How does a binder grip a patch that mixes greasy side chains with acidic ones? Burying the first kind is favourable, but a charged or polar group stripped of water needs a new partner. This site on a bacterial DUF3892 domain-containing protein poses that problem across helix, strand and loop.

Target sequence: MYLERERIVKVRRDNHGRIVEFMTDKGSVYDVEMAKEAITNDLITNAELYKGKDGLMHIKSLNDNTIYSSFDEMEEF

Starting nanobody: EVQLVESGGGLVQAGDSLRLSCTASGRTSRRDTVAWFRQAPGKEREFVSVISMFLGKGDYADSVRGRFSISADSAKNTVYLQMNSLKPEDTAVYYCAVIRKFSRYLSADEDDYDHWGQGTQVTVSS

Computed backbone of the complex, before any changes:
């Protein structure tokens, strides 16, 4: 059995505006490290990892032509 | 190192329910895939059910679908197999097993599993 891929639809931010959790269309909630692992394992359809200037991997949203495809535009939870 | 201990087996009548537990000792990971297999006397070991600890989602062999339910309690490092409407054909030694690696693929192949419990006997009489 293959697990179904999921789409991030909501984010939660800390007091500094940084995303600390993601929620998907299937109801899963991921902290940042779980989200990185999920993306690495092809579970998330609308995000990817990129290497920042600090040499570390970070998460960015992908435009998939759906409503609210950017993290900046997503509902918060 | 992980060690797996099954419990909850026993002798029951056809139609009864049992709940098996698989408790992991040592360090656990949300990356784990945990499965139940069973082996009846004179038969090969067969897949029963599997769960992703990461998503809490699982799958079942066709022979048990609709009767058995797999779930997890991550706080207790325990996976449960709720077995309802038991039949004499369900008589077997039940084993839990784990893959210590995340994957989108929930394997039914016993050869993919790295660590195994010692098993618990389930006997269903007519």
């Amino acid at each position: 059995m293959y697990l179904e891929r999921e789409r991030i639809v909501k984010v939660r931010r800390d007091n500094h505006g940084r995303i600390v959790e993601f929620m998907t269309d299937k109801g899963s909630v991921y902290d940042v490290e779980m989200a990185k692992e999920a993306i690495t394992n092809d579970l998330i359809t609308n995000a990817e990892l990129y290497k920042g200037k600090d040499g570390l991997m970070h998460i960015k949203s992908l435009n998939d032509n759906t409503i609210y495809s950017s993290f900046d535009e997503m509902e918060e939870f | 190192e992980v060690q797996l201990v099954e419990s909850g087996g026993g002798l029951v009548q056809a139609g009864d329910s049992l709940r098996l537990s698989c408790t992991a000792s040592g360090r656990t990971s949300r990356r784990d895939t945990v499965a139940w297999f069973r082996q009846a006397p004179g038969k090969e070991r067969e897949f029963v059910s599997v769960i992703s600890m990461f998503l809490g989602k699982g799958d079942y062999a066709d022979s048990v679908r609709g009767r058995f339910s797999i779930s997890a309690d991550s706080a207790k490092n325990t996976v449960y197999l709720q077995m309802n409407s038991l039949k004499p054909e369900d008589t077997a030694v039940y084993y839990c097993a784990v893959i210590r690696k995340f994957s989108r693929y929930l394997s039914a192949d016993e050869d993919d599993y790295d660590h195994w419990g010692q098993g618990t006997q389930v006997t269903v009489s007519s």

Numbering is sequential along each chain and follows no antibody scheme. All structures and binding effects here are computed, and none is measured. Each mutant is built on and compared with the working design, the best so far.

Problem: Would you expect F54Y with S103A to destabilise the complex?

Solution: No, it is likely much more stable, and this mutant becomes the working design. In CDR2, Tyr54 still lies against target Tyr30 and Met34, but trades contact with target Ala38 and Leu43 for hydrogen bonds to the backbone of target Val29 and Asp31. The added hydroxyl plausibly anchors the ring. Ala103 in CDR3 only grazes the target, though it may contribute.

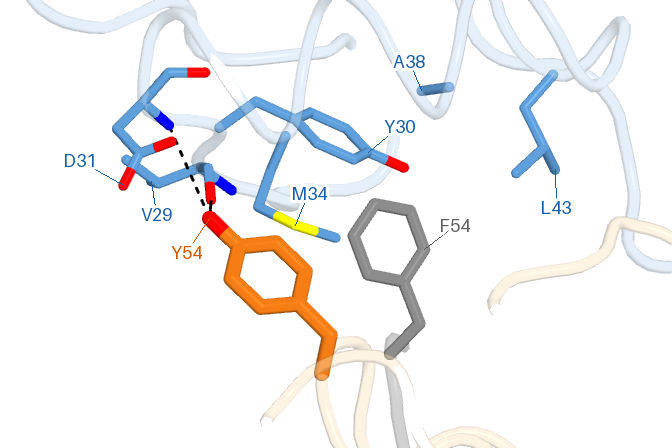
F54Y, old side chain gray and new orange, with target Val29, Tyr30, Asp31 and Met34 in blue. Dashes in these pictures mark polar contacts in a single prediction; some don't hold up in repeat predictions, and the text doesn't count them.

Problem: True or false: R30P with G58P strengthens binding.

Solution: False; predicted binding gets much weaker. In CDR1, Pro30 loses arginine's salt bridge to target Asp31 and most of its contact with target Met34. Binder position 58 hardly meets the target either way, but proline's rigid backbone may strain either loop.

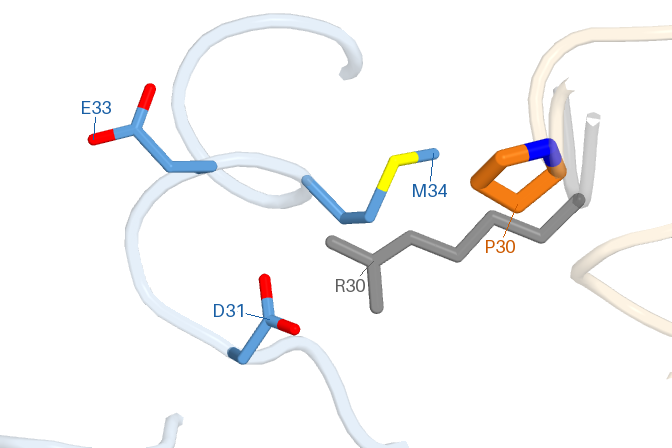
R30P beside target Asp31, Glu33 and Met34.

Problem: Should you expect Y54W with R104S to leave binding intact, or change it?

Solution: Change it, much for the worse, with no reliable pose predicted. In CDR3, Arg104 ordinarily hydrogen-bonds to the backbone of target Leu3 and pairs with target Asp42. Serine lacks its reach and charge, while tryptophan lacks Tyr54's hydroxyl, so either loss could matter.

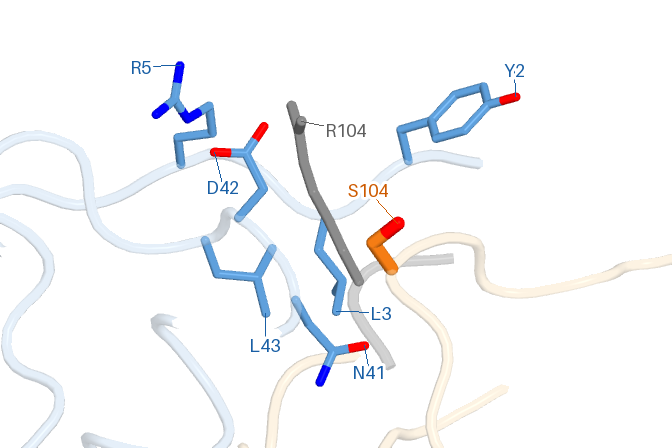
R104S among target Tyr2, Leu3, Arg5, Asp42 and Leu43.

Problem: Would you expect F102I with L106N to destabilise the complex?

Solution: Yes, likely severely, and the binder's placement becomes uncertain. In the working design's CDR3, Phe102 covers target Met34, Glu37, Ala38 and Leu43, and Leu106 rests on target Met1 and Leu3. Smaller isoleucine and polar asparagine probably suit these largely hydrophobic surfaces less well.

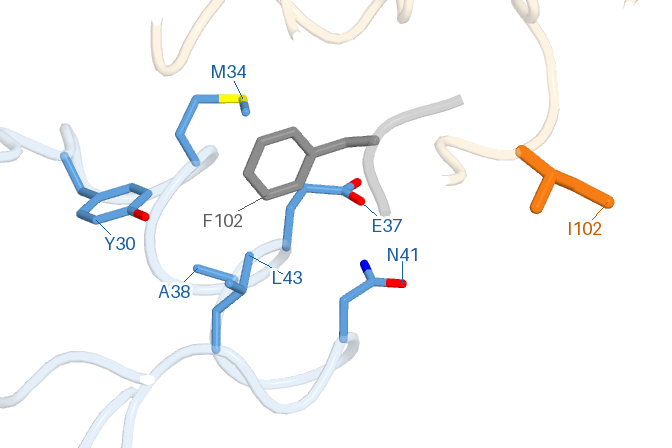
F102I, laid onto the earlier pose, near target Met34, Ala38 and Leu43.

Problem: True or false: K57R with Y105K strengthens binding.

Solution: True, predicted binding improves, and both substitutions carry forward. In CDR2, Arg57 keeps the salt bridge to target Glu6 and exchanges packing on target Leu3 for hydrogen bonds to target Ser28 and the backbone of target Lys26. Arginine's broad tip can serve several partners, which may explain the gain. In CDR3, Lys105 retains tyrosine's contact with target Tyr2 but not Met1.

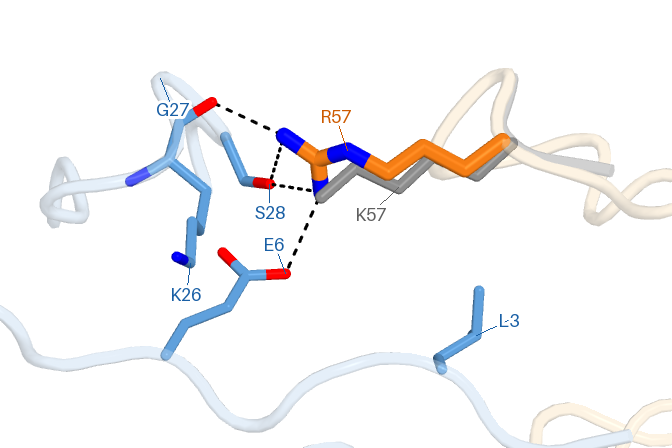
K57R with target Leu3, Glu6, Lys26 and Ser28.

Problem: Should R31Y with F102N leave binding intact, or change it?

Solution: Change it, with a large predicted loss and no dependable pose. Tyrosine cannot reproduce the salt bridge from CDR1's Arg31 to target Glu37, and asparagine replaces Phe102's broad ring with a small amide. Both are plausible causes.

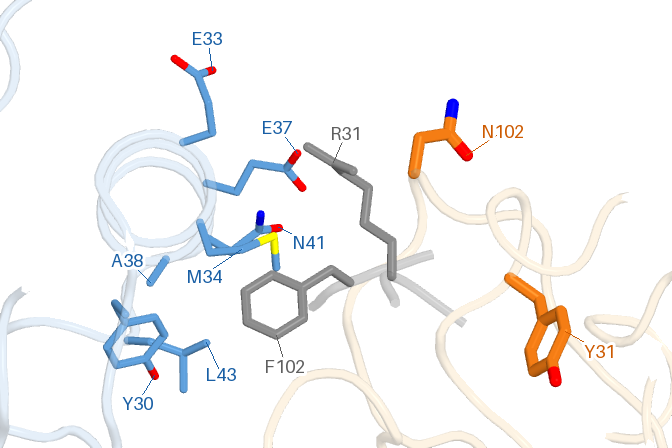
F102N and R31Y, laid onto the earlier pose, near target Met34, Glu37 and Ala38.

Problem: Would you expect S52V with L55H to destabilise the complex?

Solution: No, it is likely stabilised, and both CDR2 substitutions join the working design. Their own contacts explain little: Val52 just brushes target Leu3, and His55 rests on target Tyr30 as leucine does. The benefit may be indirect, since Arg57 gains packing on target Leu3 and Glu6 and a hydrogen bond to the backbone of target Glu4, while losing its bond to target Ser28.

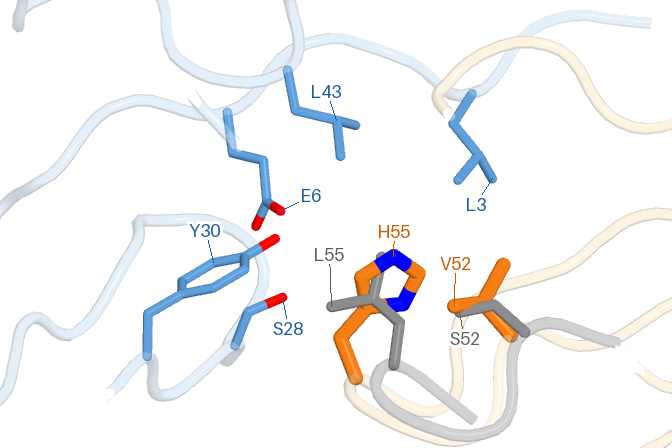
L55H and S52V near target Leu3, Glu6 and Tyr30.

Problem: True or false: Y54F with R57K strengthens binding.

Solution: False; modelled binding weakens sharply. Phe54 still touches target Tyr30 and Met34 but cannot make the hydroxyl's hydrogen bonds. Lys57 loses the links to target Glu4 and Glu6, and Arg104 loses its bridge to target Asp42. Even conservative swaps can apparently undo a polar network.

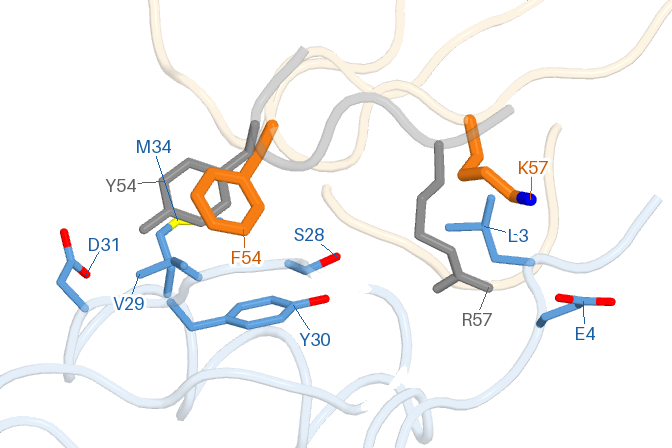
R57K and Y54F with target Leu3, Glu4, Val29, Tyr30 and Asp31.

Problem: Should R57L with F102L leave binding intact, or change it?

Solution: Change it, much for the worse in the prediction, which yields no trustworthy pose. Leucine cannot supply Arg57's charge pairing with target Glu6, and it probably covers the target helix less fully than Phe102.

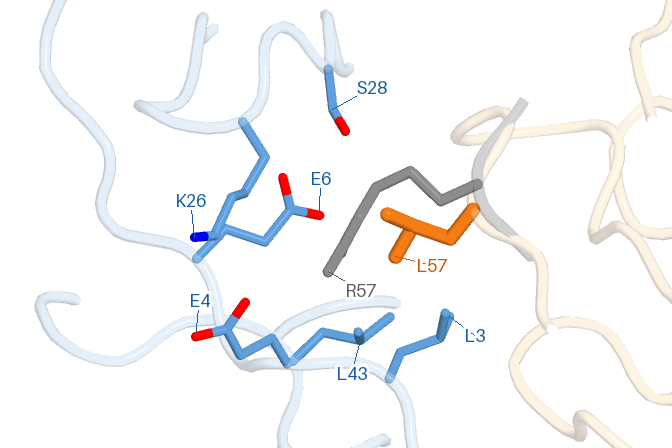
R57L, laid onto the earlier pose, near target Glu4, Glu6 and Lys26.

Problem: Would you expect H55F with F102R to destabilise the complex?

Solution: Yes, likely by a wide margin, leaving the new contacts uncertain. Phe55 could in principle replace histidine against target Tyr30. Arg102 brings a charge where phenylalanine meets target Met34, Ala38 and Leu43, and burying it there may be costly.

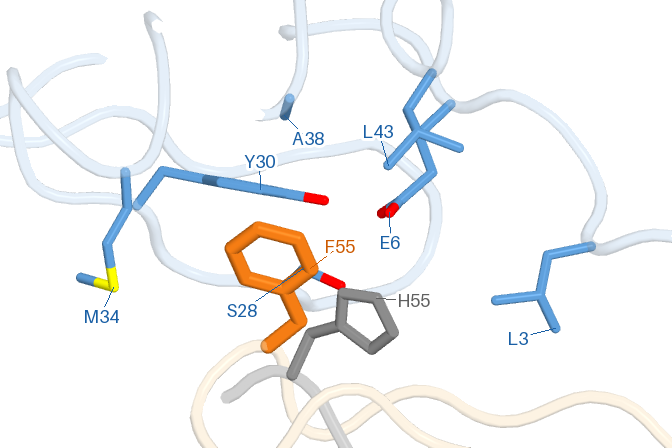
H55F near target Tyr30, Met34 and Leu43.

Problem: True or false: F102W with K105G strengthens binding.

Solution: False; expected binding falls steeply, and no clear pose emerges. Tryptophan may be too bulky for Phe102's place on the target helix. Gly105 removes the side chain lying on target Tyr2 and could also loosen CDR3.

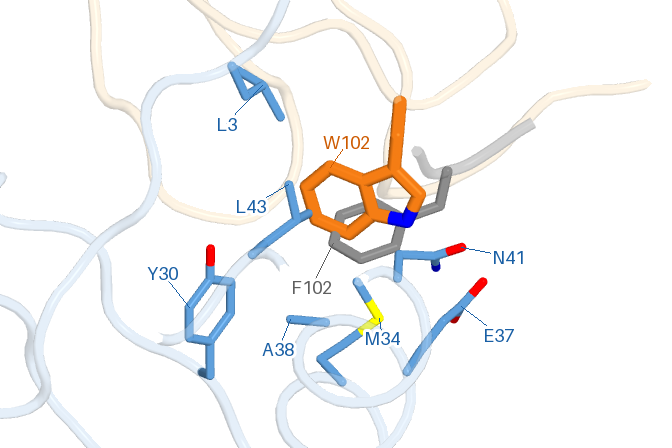
F102W near target Met34, Glu37, Ala38 and Leu43.

Problem: Should Y54R with R104N leave binding intact, or change it?

Solution: Change it, with far weaker predicted binding and an unresolved pose. Arg54 lacks the ring that meets target Tyr30 and Met34, and neutral Asn104 cannot form a salt bridge with target Asp42. Both loops probably lose their grip.

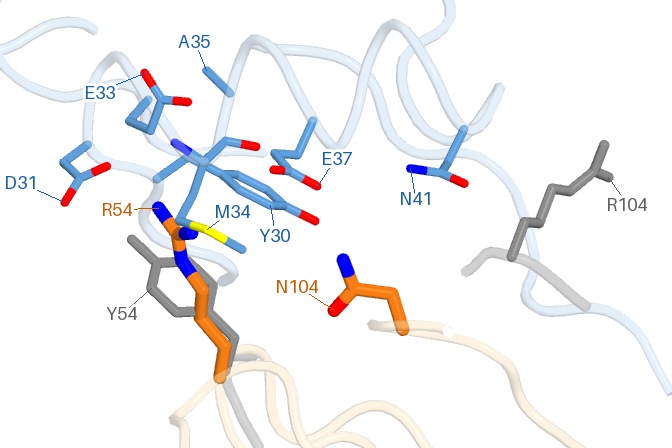
R104N and Y54R, laid onto the earlier pose, with target Tyr30, Asp31, Met34 and Glu37.

Problem: Would you expect H55F with R57K to destabilise the complex?

Solution: Yes, likely a great deal, although Phe55 keeps contact with target Tyr30 and adds target Met34. Lys57 retains the bridge to target Glu6 and bonds to target Ser28, but loses arginine's packing and its bond to target Glu4. Arg104's bridge to target Asp42 also goes. These losses may outweigh the added contacts.

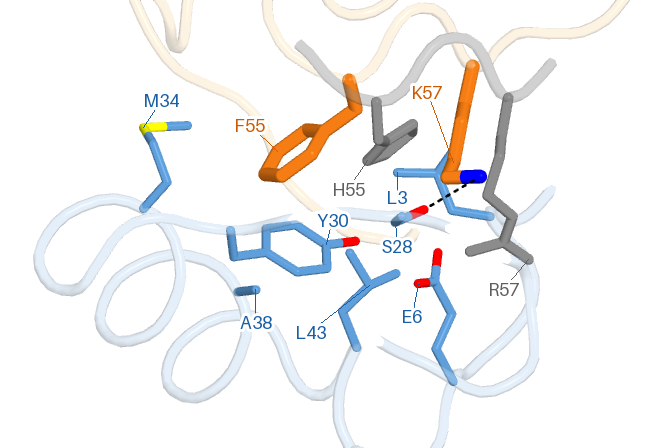
R57K and H55F with target Glu6, Ser28, Tyr30 and Met34.

Problem: True or false: R57Q with R104D strengthens binding.

Solution: False; computed binding is far weaker, and the binder cannot be placed reliably. Target Glu6 and Asp42 both lose their positive partners, and Asp104 may even repel the latter.

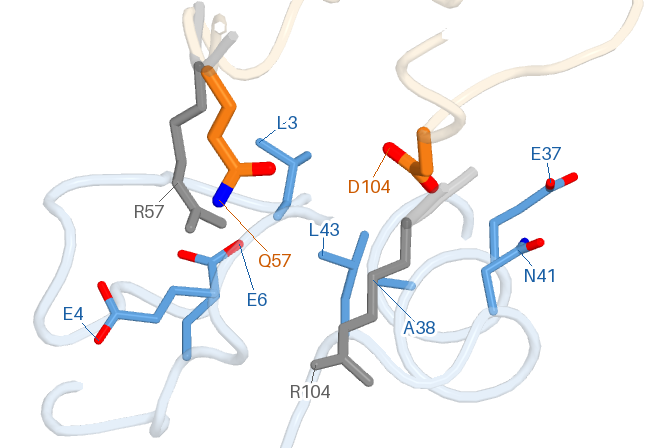
R104D and R57Q, laid onto the earlier pose, with target Leu3, Glu6, Glu37 and Leu43.

Problem: Should R57K with F102L leave binding intact, or change it?

Solution: Change it, with a large predicted loss. Lys57 still pairs with target Glu6 but lets go of target Glu4 and Lys26. Leu102 keeps most of phenylalanine's contacts, though both it and Arg31 come off target Met34. These modest changes only partly explain so large a drop.

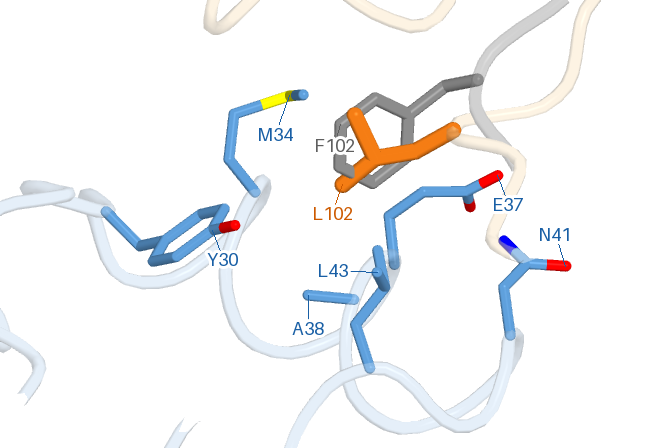
F102L with target Met34, Glu37, Ala38 and Leu43.

Problem: Would you expect Y54S with D59Y to destabilise the complex?

Solution: Yes, likely severely, with no convincing pose. Ser54 has a hydroxyl but is probably too short to reach the target backbone as tyrosine does. Also in CDR2, Tyr59 may crowd target Met1, against which the smaller aspartate rests.

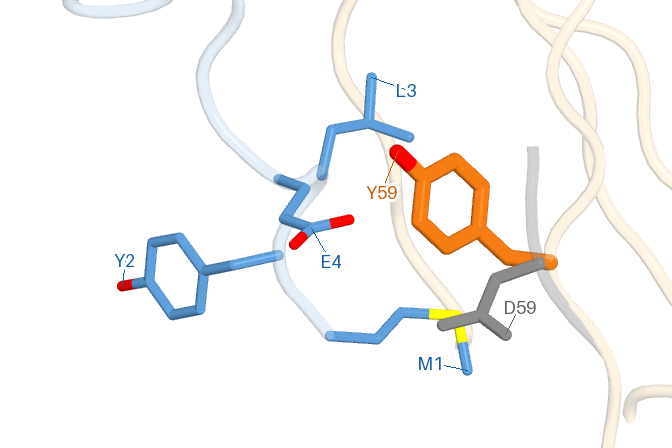
D59Y, laid onto the earlier pose, near target Met1, Tyr2 and Leu3.

The best design overall carries S52V, F54Y, L55H, K57R, S103A and Y105K, and is predicted to bind far better than the starting nanobody.

Final sequence: EVQLVESGGGLVQAGDSLRLSCTASGRTSRRDTVAWFRQAPGKEREFVSVIVMYHGRGDYADSVRGRFSISADSAKNTVYLQMNSLKPEDTAVYYCAVIRKFARKLSADEDDYDHWGQGTQVTVSS

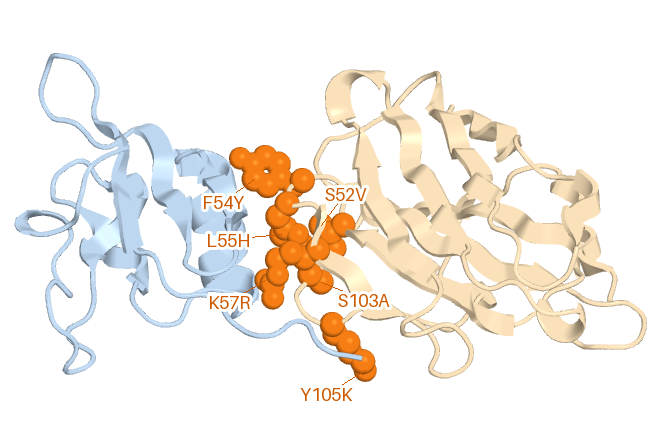
The final complex, target pale blue and binder pale orange, with side chains that differ from the start as orange spheres.

The predictions favor a binder that covers the hydrophobic patch while satisfying nearby acids and backbone groups. Because substitutions come in pairs, each position's preference is an inference. In CDR2, position 54 appears to need tyrosine's ring and hydroxyl, and position 57 an arginine to engage target Glu6 and nearby backbone. In CDR3, Phe102 suits the surface around target Met34, Ala38 and Leu43, Arg104 pairs with target Asp42, and both Arg104 and Leu106 bond backbone to backbone with the target's N-terminal stretch. In CDR1, Arg30 and Arg31 meet target Asp31 and Glu37.

Binder positions 52, 55, 103 and 105 accept some change. The predictions argue against removing the interface arginines, trading Arg57 for lysine, replacing Tyr54 or Phe102 even with other aromatics, and placing prolines at binder positions 30 and 58 together.